Minibinder design against an archaeal calcineurin-like phosphoesterase domain-containing protein

Target sequence: MGVRKIRIMPGVTITNDRCLVLDEGPTAVIGDLHLGYESALEGEGMFIPRINTRSVREALNSIIDEYEPARIVLLGDIKHDFRRSSYQAREEVRQIVGLVSDAAEAVVIKGNHDNFLQNILSDMGLLALDHIDIQGFRLEHGHVDSGIRPVIIGHEHPSVKIPGELSGGMKLQCYVVARKEGVIVIPPFSPFASGNDLNPGPDAVMAPALKSCDVENAEVYGVSDMGLMEFGKLEDVSMLTI

Starting binder sequence: SEKRADLINRTHAFSLGMMEYDLVMSLAETEEEGGPDAEEIKEQLVEDFIANSISLAKQYQALLDQ

Predicted complex (target, then binder):
């Protein structure tokens, strides 16, 4: 089809499967899952198809088959937190974490929306961590900046917009690589998660670690059904929107 | 500059590729479903793609002209 993976630096590969692969292990790093989001929206009177959790399971199986990771890191925001976890959201988390644990060493990193996560994990003999260090990289969710570098984070939900068929353009989830500062941002794992459009430039950035970077010079890699698109610097991508 | 034009042209090709992929998937779905309107629907899909690809080309040309 198209470009499936890019080695962005020694031992670090980004993929069109919305996971980052570290050679040590190997380790698959997966961002914001937001399980239970559909159930929370239904509680607010919206009708949403039940496709997110099934899509996440299918994508995880594909990653396990393709990359055969010894370790899978779930990099925060595993469940969506509107208020309290529902029974359905808890079961979805158990299913996903169980799938990961059956296939590899599961590492669960606590995000800012993972209330009650530890209660769910305790039944599985797992502990939600604030961070883990692998291959010289700090892995943390990114809602709080540890100051440790190099760092791999989620949280931002980065996207860029380019002219496309639809009015208002085509929005792509992306990776952001601030190579000088040692900050790598991964997209959310769900293709349905809303994104934070970075086209307006540095003021759009939410994650503290990314705010500390010369973000205009950060490299942007778009994720799509056609493969990874290497856009180059965010500054240059921003020129694509009038 | 040549760097800017390269990005614009590569992005145009990428965006057009996404539209072509969507067309192929839509045509396949229409053929699988069938029905009395299938050929008319497929014709409309192709006509929309052509119109939309011309509109897309104009947008990317405007970026090149800056």

All structures and effects on binding described here come from computation, not experiment.

1. Tyrosine 21 to phenylalanine removes the hydroxyl from a ring on the binder's first helix that lies against target Met1, Asp225 and Met226. The mutant is likely a poorer binder than the baseline, which remains the starting design. No reliable bound structure emerges, so contacts cannot explain the loss.

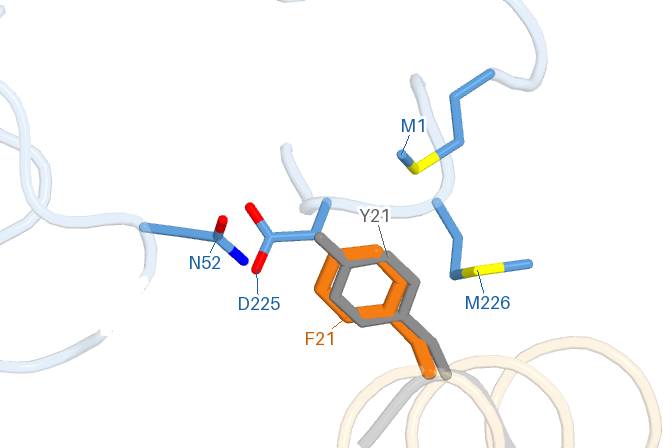
Tyrosine 21 to phenylalanine, with the old side chain in gray, the new one in orange and target residues, including Met1, Asp225 and Met226, in blue. Only one of the repeated predictions is pictured each time, with dashes for its possible hydrogen bonds; the text counts only contacts that most of the models share.

2. Glycine 17 to alanine and methionine 19 to glutamate in helix 1 accompany leucine 56 to alanine and glutamine 59 to leucine in helix 2. Gly17 grazes target Met226, while the other three meet target Glu165, Gly164 and Pro163, respectively. Engagement with the target likely fades sharply. The binder cannot be placed with confidence. Repulsion between its new glutamate and target Glu165 is one possible cause, but no mutation is isolated.

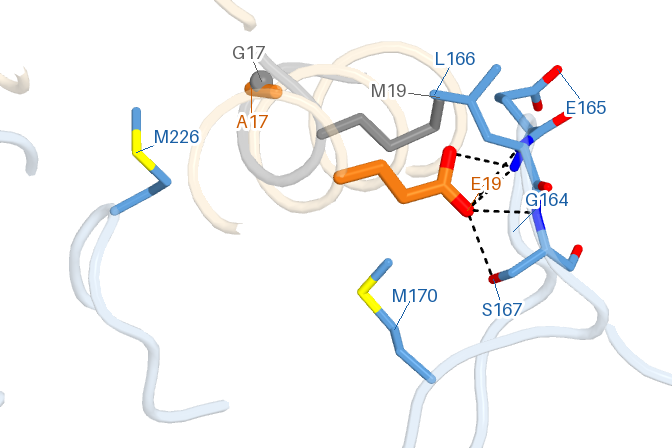
Methionine 19 to glutamate and glycine 17 to alanine, with target Glu165, Met170 and Met226.

3. Serine 15 to valine replaces a helix 1 residue that hydrogen-bonds to the backbone of target Pro163. The mutation presumably makes the binder superior to the baseline, and it is carried forward. Val15 sits against target Ile162 and Met170. Elsewhere, binder Leu7 gains target Leu240, and binder Phe14 loses target Ile162. Covering two nonpolar side chains appears to be worth more here than the hydrogen bond.

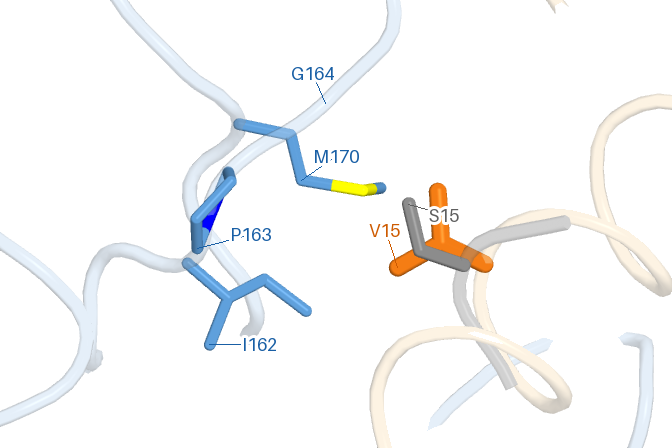
Serine 15 to valine, with target Ile162, Pro163 and Met170.

4. This mutant combines leucine 7 to phenylalanine, isoleucine 8 to phenylalanine, arginine 10 to tryptophan and glutamine 59 to leucine. Leu7 rests on target Phe231, Asp236 and Leu240, the last of which Ile8 skims. Arg10 and Gln59 touch target Met229 and Pro163 and hydrogen-bond to the target backbone at Glu230 and Gly164, respectively. The predicted effect on binding is strongly unfavorable. No dependable pose results; three bulky rings may crowd helix 1, and both hydrogen bonds are probably lost.

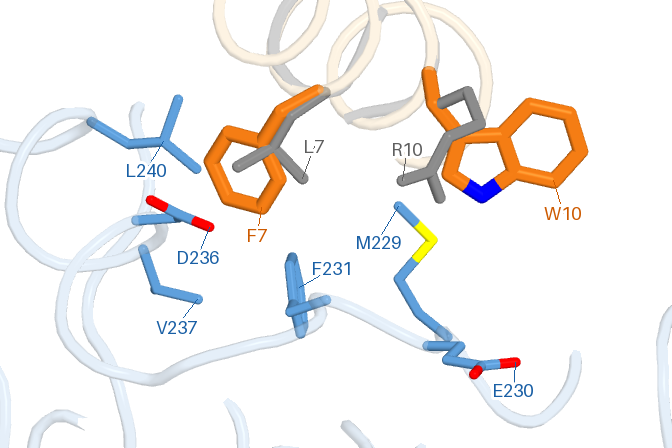
Leucine 7 to phenylalanine and arginine 10 to tryptophan, overlaid on the baseline pose with target Met229, Glu230, Phe231 and Leu240.

5. Glutamate 20 to tyrosine, tyrosine 21 to phenylalanine and methionine 25 to asparagine in helix 1 join serine 55 to histidine in helix 2. Of the old residues, only Tyr21 makes steady contact, with target Asp225 and Met226. The mutant is likely a far better binder and becomes the baseline. Phe21 keeps both contacts and adds target Met1, His55 brushes target Glu165, and Tyr20 and Asn25 have no lasting partner on the target. Binder Phe14 also gains target Met226, Gly227 and Leu228, suggesting that helix 1 seats more closely. Since Phe21 alone is unfavorable in the starting design, the gain seems to depend on context and cannot be assigned to one mutation.

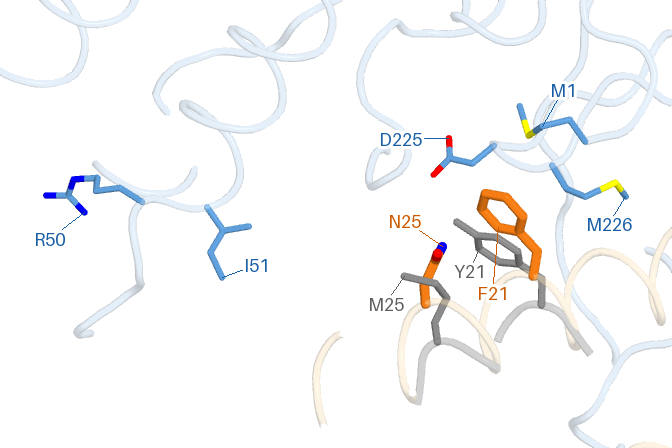
Tyrosine 21 to phenylalanine and methionine 25 to asparagine, with target Met1, Asp225 and Met226.

6. Arginine 4 to valine and leucine 7 to lysine come with histidine 55 to asparagine and leucine 63 to valine. Arg4 meets target Met239, and Leu7 meets target Phe231, Asp236, Met239 and Leu240. On helix 2, His55 just reaches target Glu165, and Leu63 covers target Leu240 and Ile242. Engagement likely weakens greatly. The bound arrangement is uncertain, but a charge in the largely nonpolar site of Leu7 and a shorter side chain at 63 could both be costly.

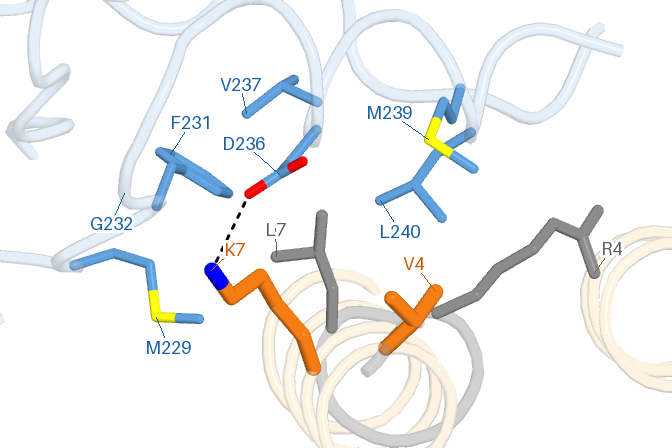
Leucine 7 to lysine and arginine 4 to valine, with target Phe231, Asp236, Met239 and Leu240.

7. Valine 15 to alanine trims the binder side chain that contacts target Ile162 and Met170. This presumably makes the binder far inferior to the baseline. Ala15 reaches only Met170, binder Phe14 loses target Gly227 and Leu228, and binder Gln59 loses its hydrogen bond to target Gly164. A lone methyl group seems too small to fill the site and keep neighboring contacts in place.

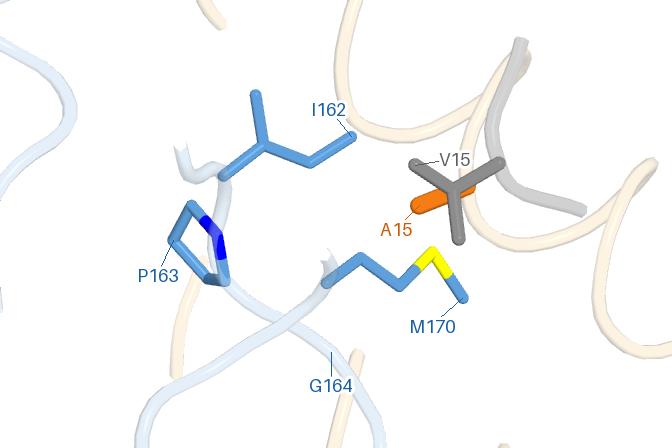
Valine 15 to alanine, with target Ile162, Gly164 and Met170.

8. Valine 15 to leucine puts a longer side chain where valine meets target Ile162 and Met170. The computed effect on binding is very unfavorable. Leu15 retains both partners, yet binder Phe14 loses target Met226, Gly227 and Leu228. The extra length may nudge helix 1 out of position. Together with serine and alanine, this suggests that the site needs valine's size and shape as well as its nonpolar character.

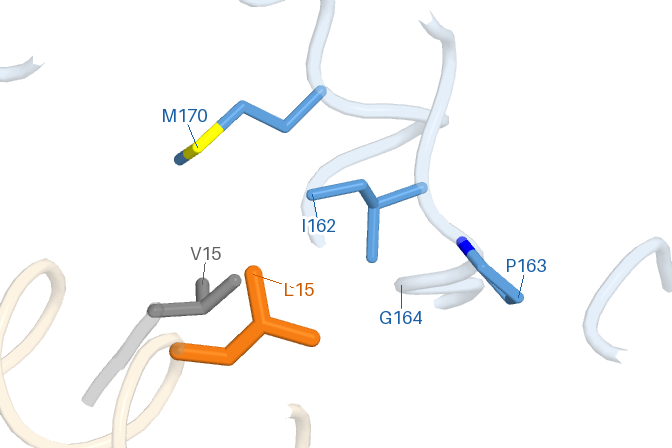
Valine 15 to leucine, with target Ile162 and Met170.

9. Phenylalanine 14 to asparagine removes a helix 1 ring nestled among target Leu172, Ser224, Met226, Gly227, Leu228 and Met229. The mutant is likely a much poorer binder than the baseline. Asn14 hydrogen-bonds to Ser224 but otherwise keeps only the two methionines. Target Met229 trades binder Arg10 for Thr11, while target Asp225 loses binder Phe21 and lies near the like charge of binder Asp22. The new hydrogen bond apparently cannot replace the ring's broad nonpolar contact.

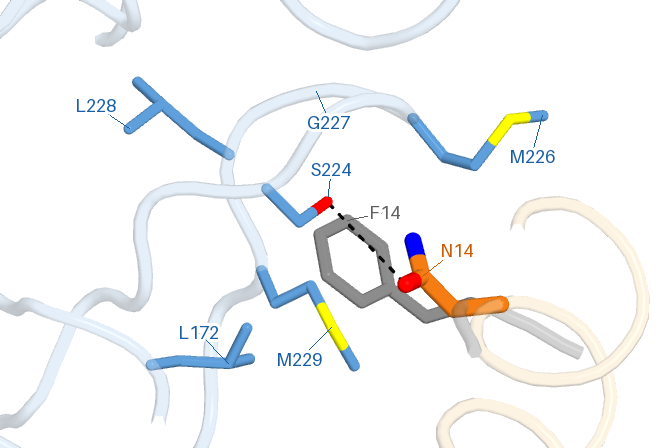
Phenylalanine 14 to asparagine, with target Leu172, Ser224, Met226 and Met229.

10. Phenylalanine 14 to glutamine is combined with asparagine 52 to tyrosine, tyrosine 60 to threonine and leucine 63 to aspartate. Phe14 fills the pocket just described, and Asn52 touches target Glu165. Tyr60 lies on target Pro163 and hydrogen-bonds to its backbone, while Leu63 meets target Leu240 and Ile242. Engagement likely falls steeply. No trustworthy complex is predicted, plausibly because several nonpolar contact surfaces disappear at once.

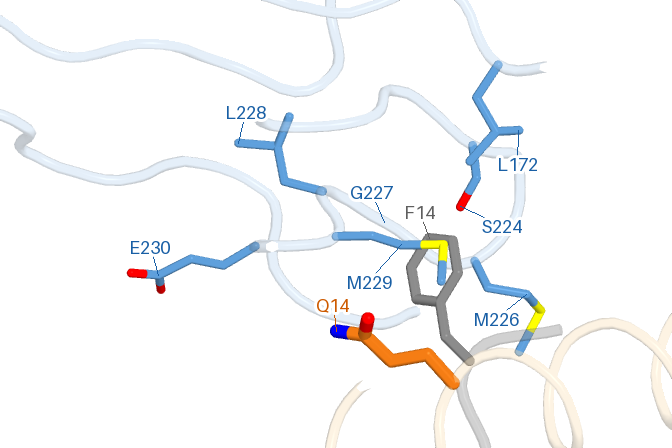
Phenylalanine 14 to glutamine, with target Leu172, Ser224, Met226 and Met229.

11. Leucine 63 to tyrosine changes the residue near the end of binder helix 2 that leans on target Leu240 and Ile242. The binder is presumably much inferior to the baseline. Its position on the target is unresolved, so the reason is tentative: a long, rigid ring with a polar tip may fit this aliphatic patch poorly.

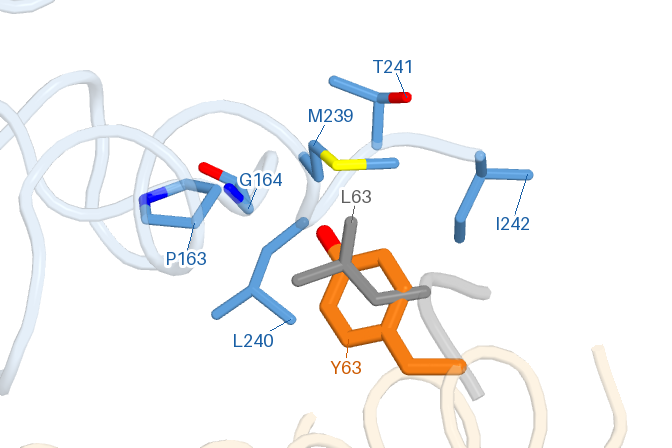
Leucine 63 to tyrosine, with target Leu240, Thr241 and Ile242.

12. Helix 1 receives lysine 3 to alanine, arginine 4 to histidine, arginine 10 to alanine and phenylalanine 21 to leucine. Lys3 forms a salt bridge with target Asp236, and Arg4 touches target Met239. Arg10 engages target Met229 and the Glu230 backbone, and Phe21 covers target Met1, Asp225 and Met226. The expected effect on binding is heavily unfavorable. No clear binding mode emerges; losing the salt bridge, the backbone hydrogen bond and the ring could each contribute.

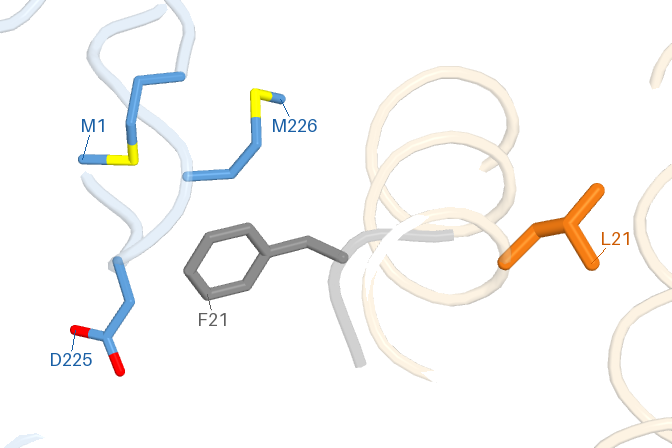
Phenylalanine 21 to leucine, overlaid on the baseline pose with target Met1, Asp225 and Met226.

13. Valine 15 to asparagine accompanies asparagine 25 to aspartate, serine 26 to glutamine and glutamate 29 to alanine, all in helix 1. Only Val15 has steady partners, target Ile162 and Met170. The mutant is likely a far weaker binder than the baseline. It has no reliable pose. A polar amide in valine's nonpolar site is the natural suspect, although the other mutations cannot be excluded.

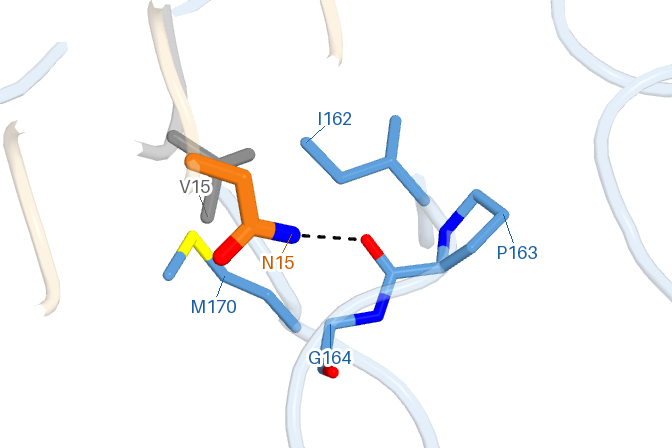
Valine 15 to asparagine, with target Ile162 and Met170.

14. Methionine 19 to glutamine gives a more polar side chain of similar length to a helix 1 position that rests against target Glu165. Engagement likely drops markedly. Gln19 holds no steady contact, binder Arg10 loses target Met229, and binder Phe14 loses target Gly227 and Leu228. Methionine may brace the helix against the nonpolar stem of the glutamate, whereas an amide may prefer solvent.

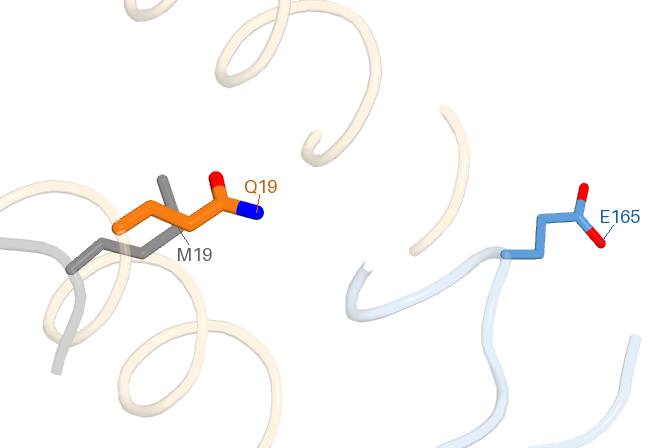
Methionine 19 to glutamine, with target Glu165.

15. Lysine 3 to glutamate, leucine 7 to glycine and methionine 18 to phenylalanine in helix 1 join glutamine 66 to alanine at the C-terminus. Lys3 pairs with target Asp236, and Leu7 occupies the site around target Phe231 and Leu240. Met18 fits among target Met170, Leu172, Ser224 and Met226, while Gln66 grazes target Thr241 and Ile242. These mutations presumably leave the binder far worse than the baseline. The complex is too uncertain to interpret, but charge repulsion at 3, a cavity and a weakened helix at 7, and crowding at 18 are all plausible.

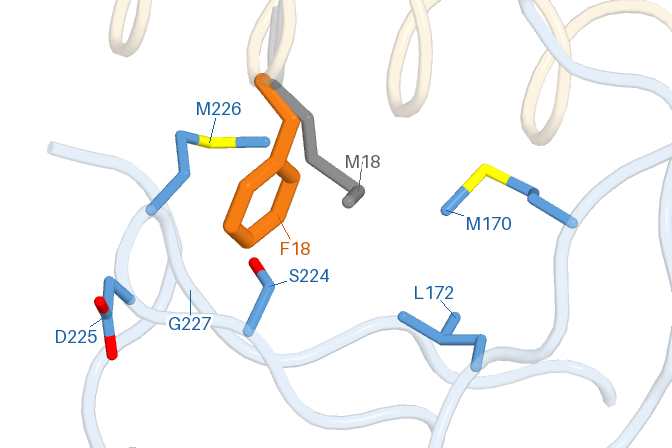
Methionine 18 to phenylalanine, overlaid on the baseline pose with target Met170, Leu172, Ser224 and Met226.

The best design is mutant 5, which has a confidently modelled interface and is predicted to bind far better than the start. It carries serine 15 to valine, glutamate 20 to tyrosine, tyrosine 21 to phenylalanine, methionine 25 to asparagine and serine 55 to histidine.

Final binder sequence: SEKRADLINRTHAFVLGMMYFDLVNSLAETEEEGGPDAEEIKEQLVEDFIANSIHLAKQYQALLDQ

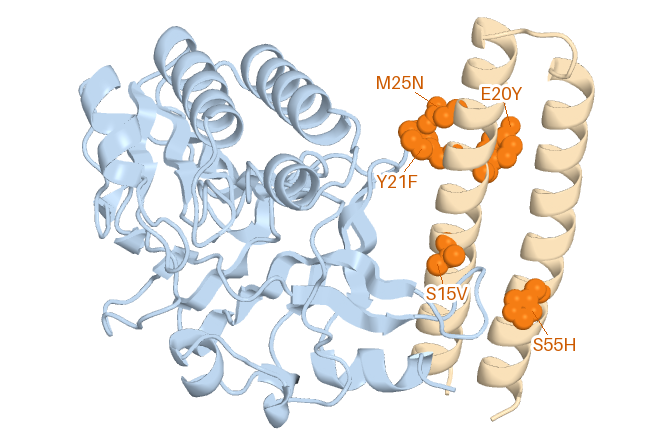
The whole final complex, with the target in pale blue, the binder in pale orange and side chains that differ from the start as orange spheres.

The predictions favor a binder with a closely fitted, mostly nonpolar face. Single mutations give the firmest support to an aromatic ring at 14 against target Leu172 and Met226 to Met229, valine at 15 against target Ile162 and Met170, methionine at 19 along target Glu165, and leucine at 63 against target Leu240 and Ile242.

Other preferences rest on modelled contacts and combined mutations. Binder Leu7, Thr11, Met18 and a ring at 21 extend the packed face, though the choice of tyrosine or phenylalanine at 21 is unsettled. Around it, binder Lys3 pairs with target Asp236, and binder Arg10, Gln59 and Tyr60 hydrogen-bond to the target backbone. The predictions argue against polar amides at 14 or 19, a smaller or larger side chain at 15, tyrosine at 63 and, less directly, new charges or several bulky rings within the packed face.